# Recognizing a helical surface on a Myb/SANT-like protein

A tryptophan lay among the leucines, isoleucines and valine of a helical surface, with charged and amide side chains nearby. This site belonged to the Myb/SANT-like DNA-binding domain-containing protein of Dreissena polymorpha, the target of a 64-residue minibinder. All structures and binding outcomes described here were predicted by computer, and none was measured.

Target sequence: MHTNNGRRRQQRFECYSWSKQEMNIILELVIENKNLLQGKNGPLVTEANKRKKWQEIVAAINACGVAMRTANTCKKKLRDINRNALD

Starting binder: MTLEELQERVARTLSPAHRRHYRNMPPSALEPVRFLRREFGMSERTAQALVIGYQARKARRLAQ

This is the structural model for those sequences.
Amino acid sequence: MHTNNGRRRQQRFECYSWSKQEMNIILELVIENKNLLQGKNGPLVTEANKRKKWQEIVAAINACGVAMRTANTCKKKLRDINRNALD
Amino acid sequence: MTLEELQERVARTLSPAHRRHYRNMPPSALEPVRFLRREFGMSERTAQALVIGYQARKARRLAQ
Repeated sequence: MHTNNGRRRQQRFECYSWSKQEMNIILELVIENKNLLQGKNGPLVTEANKRKKWQEIVAAINACGVAMRTANTCKKKLRDINRNALD
Repeated sequence: MTLEELQERVARTLSPAHRRHYRNMPPSALEPVRFLRREFGMSERTAQALVIGYQARKARRLAQ
């Protein structure tokens, strides 16, 4: 199958471009949880809690049905957004 | 795309009341901008645009 489209593209669920729905969800969830994800405040800000929250965020993104993202690819997408985007 | 183009695209998707709200963002709205810049290395311009979009979507959900 391939290649299905004949260009070095991967399967639908591995490296698919991020949809608007996925981008809106990830932005909403990271902003709503910024105090935990920043790692600054309070006794509940632990690495285990940050990891659990990222898995919840990833699950919500994957519920869109576009791809199977991981926490690392989600973080990378946000770190790369300047290159892809608005300039 | 320039920042002005992004702002214009966002403004076309908002009601007049929402547009007025986001032009006068309160100081507390700067925390999400600083968070995105610090946590993910975004430029101020990118972070501002994303926060504007986030606030617009949130306001729309609350109005429904």

## Helices 3 and 4 and their supporting structure

The first design combined L36→I and E39→K in binder helix 3, where L36 rested against target I31 and E39 grazed target L37 and Q38. Predicted binding was far weaker, and no reliable pose emerged. Either the β-branched side chain or the charge reversal could have been responsible.

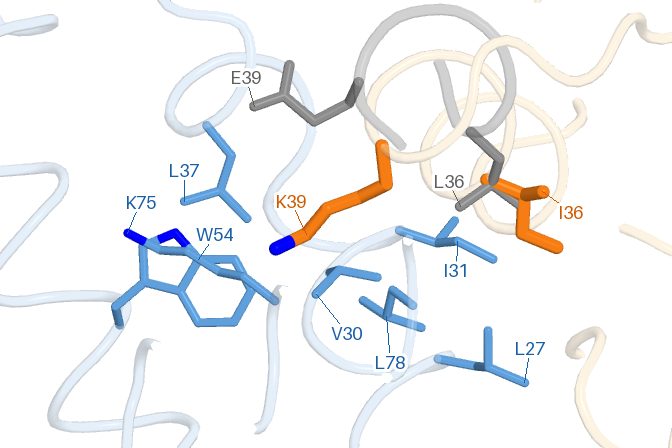
L36→I and E39→K overlaid on the earlier pose, with old side chains gray, new ones orange and target residues, including I31, L37 and W54, blue. The close-ups each come from a single predicted structure, whose polar contacts are dashed; the discussion ignores those that don't recur across predictions.

Y22→F, also made in the starting binder, removed a hydroxyl from a loop residue with no lasting target contact. This design was predicted to bind far worse. Its placement was uncertain, and the contacts did not explain the loss.

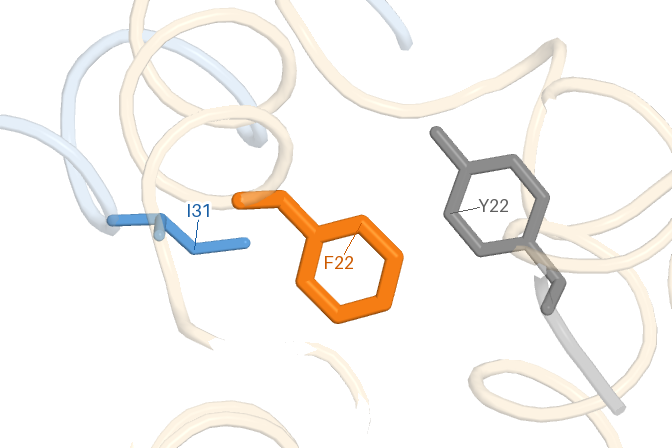
Y22→F overlaid on the earlier pose, with target I31.

The next design paired L3→R with L50→P. Binder L3, in helix 1, made no regular contact, while L50, in helix 4, lay against target L27 and I81. The pair brought a large predicted loss and no dependable pose. Proline may have disrupted the helix and its hydrophobic contact, although its effect was not isolated.

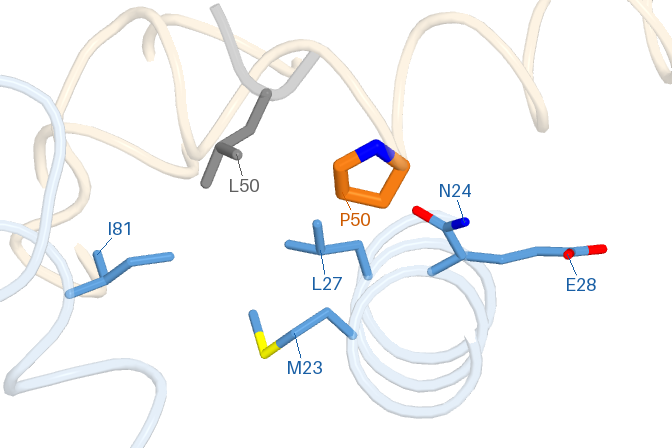
L50→P overlaid on the earlier pose, with target residues including L27 and I81.

Y54→R replaced a helix 4 tyrosine that leaned on target E28 and I31 and hydrogen-bonded to target E32. It was predicted to strengthen binding, and this became the best design so far, carrying R54 forward. The arginine kept contact with target I31 and formed a salt bridge with target E28, while binder R61 lost its own bridge to that glutamate. Arginine's aliphatic stem and positive tip probably suited this boundary between hydrophobic and acidic surface.

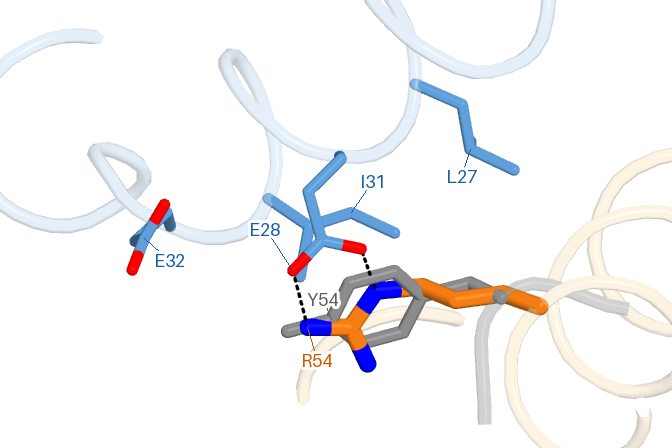
Y54→R with target L27, E28, I31 and E32.

## Helix 3 along the target's V30 to K40 stretch

R38→Q removed a positive charge from helix 3 that sat close to another on target K40. Predicted binding was much weaker than for the best design so far. The glutamine hydrogen-bonded to target Q38, and binder R54 added packing against target E28. These apparently helpful changes did not account for the result.

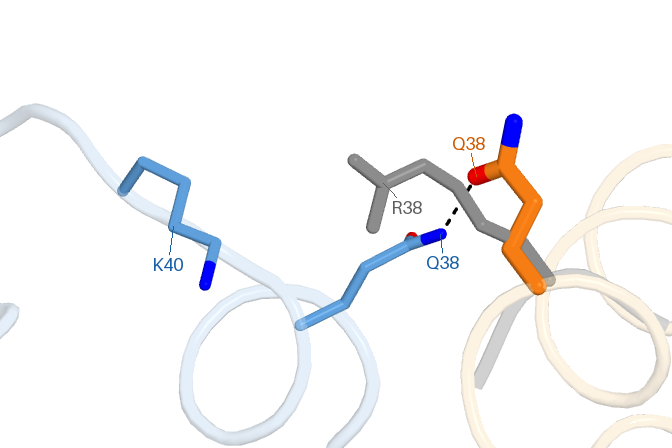
R38→Q with target Q38 and K40.

P32→I exchanged a helix 3 proline, which rested on target I31, for a larger hydrophobic residue. The substitution was predicted to impair binding severely. Isoleucine touched both I31 and K34 of the target, and binder R54 settled against target E28, but binder L36 lost contact with target I31. A branched, nonpolar side chain may have been a poor neighbour for the lysine, since it offered no hydrogen-bond acceptor.

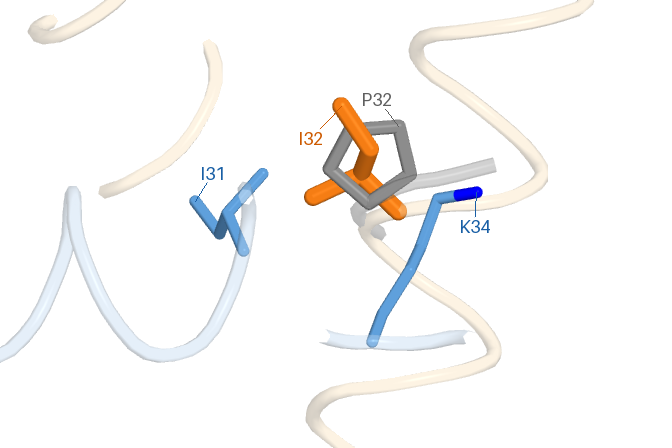
P32→I with target I31 and K34.

F35→D replaced a helix 3 ring that spanned target V30, K34, L37 and Q38. The design was predicted to bind far worse and could not be placed with confidence. Although aspartate might in principle pair with the lysine, it was probably too short and too costly to desolvate to substitute for a broad nonpolar contact.

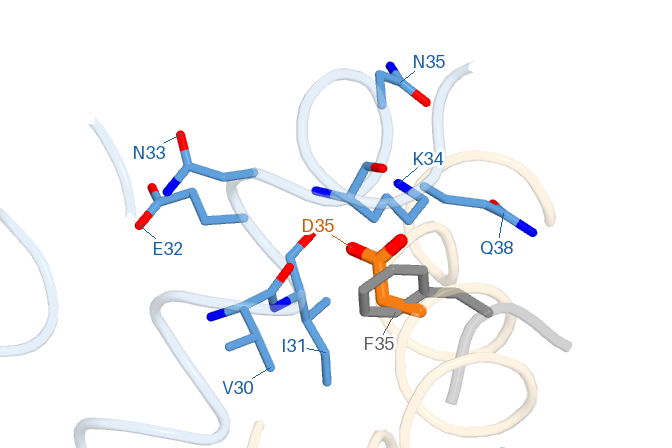
F35→D overlaid on the earlier pose, with target residues including V30, K34 and Q38.

## The connecting loop and helix 4

T46→Q lengthened a residue early in helix 4 that nestled against target I81 and L86 and hydrogen-bonded to target N82. A large predicted loss followed, with no trustworthy pose. Threonine holds a methyl and a hydroxyl close to the backbone, and the longer glutamine probably could not serve both roles in that space.

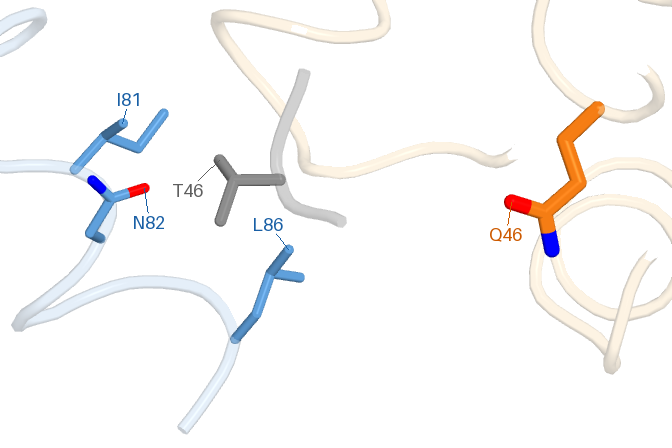
T46→Q overlaid on the earlier pose, with target I81, N82 and L86.

R38→E and M42→S were made together. Binder R38 lay near target K40, while M42, in the loop between helices 3 and 4, covered target L78 and I81. Predicted binding was far weaker, and the arrangement of the complex was uncertain. Serine would be expected to leave the hydrophobic pair poorly covered, but replacing R38 had already proved costly alone, so either substitution could have contributed.

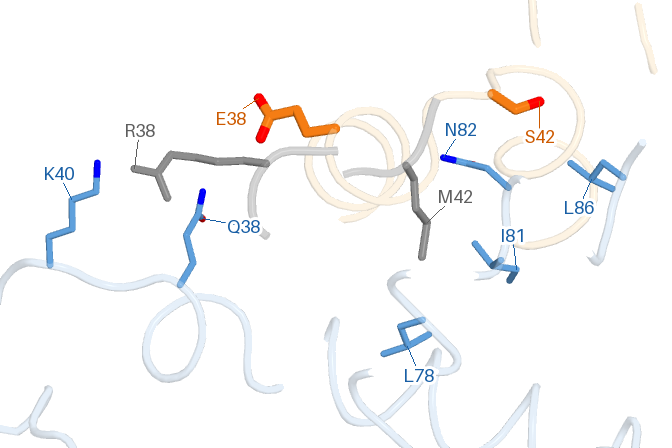
R38→E and M42→S overlaid on the earlier pose, with target residues including K40, L78 and I81.

R45→E and R57→Q changed two arginines of helix 4. The first only brushed target L86 and D87, whereas the second lay against target N24 and hydrogen-bonded to it. Together they were predicted to weaken binding greatly, leaving no secure pose. A glutamate near target D87 might have been repelled, and a shorter residue at position 57 might have lost its reach, but the two effects were not separated.

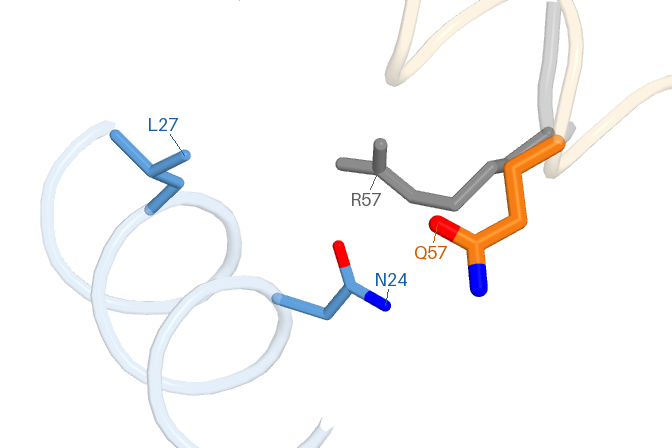
R57→Q with target N24 and L27.

A49→Y put a large aromatic residue in place of a helix 4 alanine with no persistent target contact. The design was predicted to bind much worse. With no reliable pose, the contacts gave no explanation, although the ring may have crowded the binder's own fold or the edge of the interface.

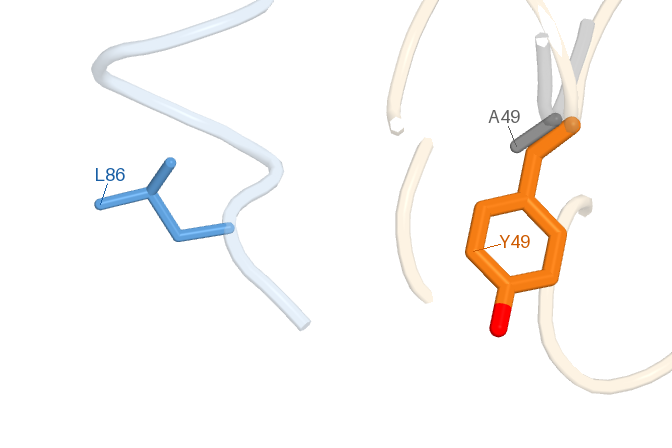
A49→Y with target L86.

## Around target K34

E31→S and E39→L removed two negative charges from helix 3. Binder E31 formed a salt bridge with target K34, and E39 lightly touched target L37, Q38 and R79. The result was a large predicted loss, and the binder's position was unresolved. Loss of the salt bridge was a plausible cause, but the leucine could also have been to blame.

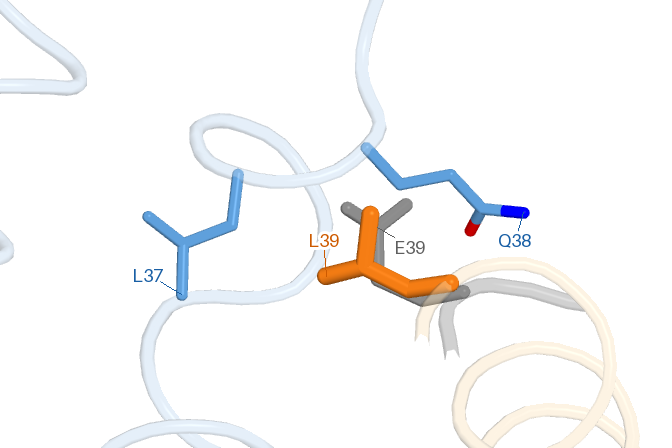
E39→L with target L37 and Q38.

N24→P and P32→N added one proline to the binder and removed another. Binder N24 sat in a loop without sustained target contact, while P32 rested on target I31. The pair was predicted to improve binding, and both substitutions joined R54 in the best design so far.

The new P24 likewise made no steady contact, whereas N32 kept the contact with target I31 and hydrogen-bonded to target K34. Target E28 gained packing from binder R54 and a salt bridge from binder R57. Meanwhile binder F35 lost touch with target L37, and binder L36 with target I31. Asparagine offered the lysine an acceptor that isoleucine had lacked, and proline may have stiffened the loop, but neither substitution could be credited alone.

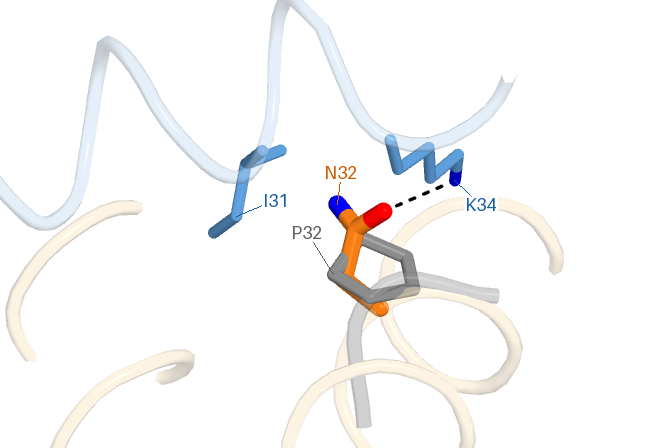
P32→N with target I31 and K34.

## The L78 and I81 patch and the interface margins

Q48→R added a positive charge at a helix 4 position with no regular target contact. It was predicted to bind worse than the best design so far. The arginine found no steady partner on the target either. Binder L36 regained target I31, but binder R57 lost its salt bridge to target E28, suggesting an indirect effect on how the helix was seated.

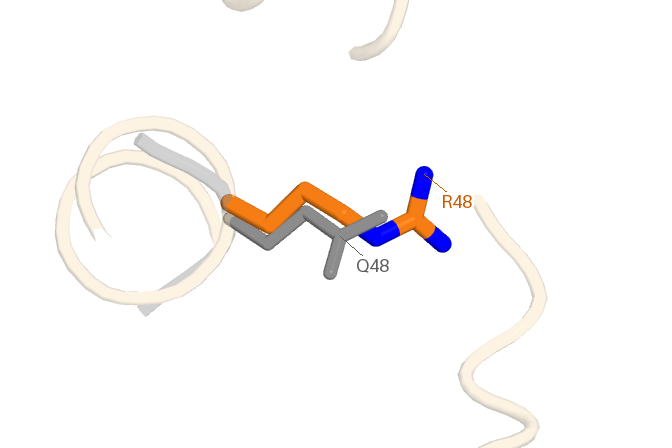
Q48→R, with no target residue close enough to be drawn.

M42→I altered the loop methionine that lay across target L78 and I81. Predicted binding was weaker. Isoleucine reached only I81, and binder F40 lost its contact with target R79. Hydrophobic character alone seemed insufficient here, probably because spanning both residues took methionine's longer, flexible chain.

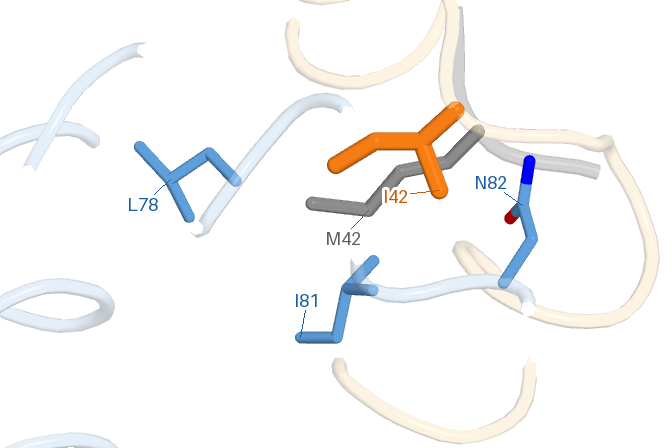
M42→I with target L78, I81 and N82.

G41→Q was combined with R61→S. The loop glycine made a backbone hydrogen bond to target N82, while R61, in helix 4, no longer had a stable target partner. Predicted binding was about the same, and neither substitution was kept. Binder Q41 hydrogen-bonded to target R79 instead, and binder L6 met target L86. However, binder T46 lost its hydrogen bond to target N82, and binder R57 its bridge to target E28. The gains and losses may have roughly cancelled.

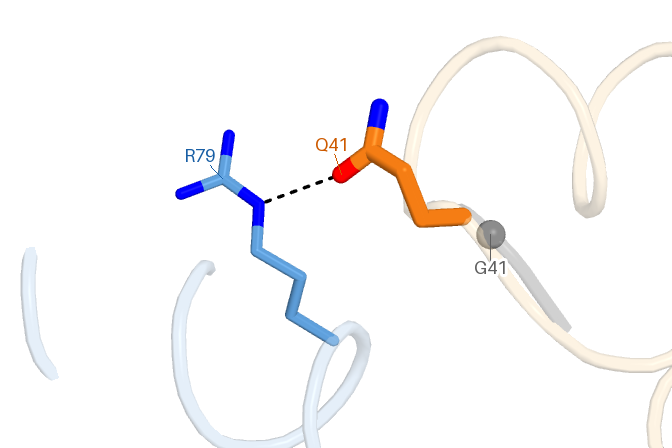
G41→Q with target R79.

E39→W enlarged a helix 3 residue that now leaned on target Q38. It was predicted to impair binding greatly. The tryptophan only skimmed target L37 and Q38, while binder F40 lost contact with target R79 and binder S43 lost a hydrogen bond to target N82. The bulky ring apparently found no pocket and may have unsettled the neighbouring loop.

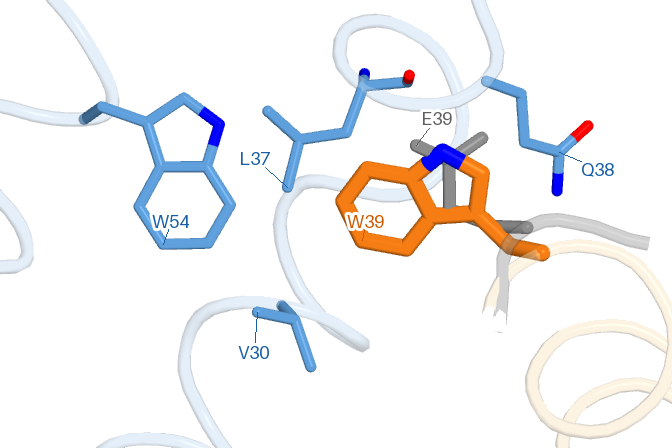
E39→W with target V30, L37, Q38 and W54.

## The interface as a whole

The best design overall carried N24→P, P32→N and Y54→R. It was predicted to bind far better than the starting binder, and its interface was modelled with confidence.

Final binder: MTLEELQERVARTLSPAHRRHYRPMPPSALENVRFLRREFGMSERTAQALVIGRQARKARRLAQ

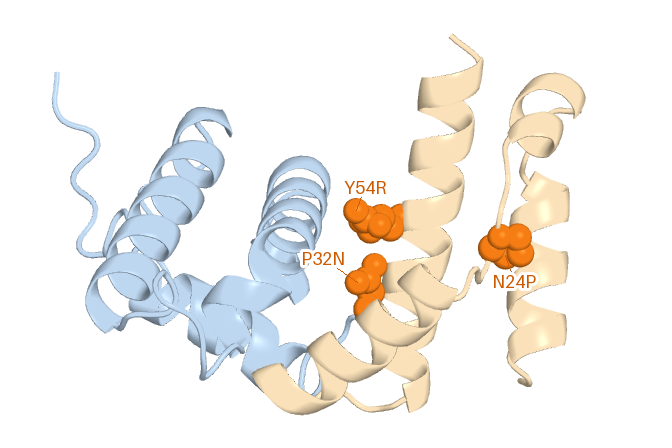
The final complex, with the target pale blue, the binder pale orange and the side chains that differ from the start as orange spheres.

The predictions favored a hydrophobic centre made of well-fitted side chains. Binder F35 covered target V30, I31, K34 and Q38, and binder F40, which was never varied, lay on target V30, W54, L78 and R79. A flexible methionine at binder position 42 spanned target L78 and I81, while binder L36 and L50 met target L27, with L50 also reaching I81.

Around that centre, they favored matched polar partners: arginines at binder positions 54 and 57 for target E28, and an asparagine at 32, tested only together with P24, for target K34. Target N82 was held by hydrogen bonds from the binder's G41 and S43 and its compact T46.

The predictions argued against an acidic residue at binder position 35, isoleucine at 32 or 42, a longer side chain at 46, and large aromatic rings at 39 or 49. Proline within helix 4 was also suspect. Finally, they favored keeping binder Y22, R38 and Q48, whose replacement weakened predicted binding even though none made an evidently helpful contact with the target.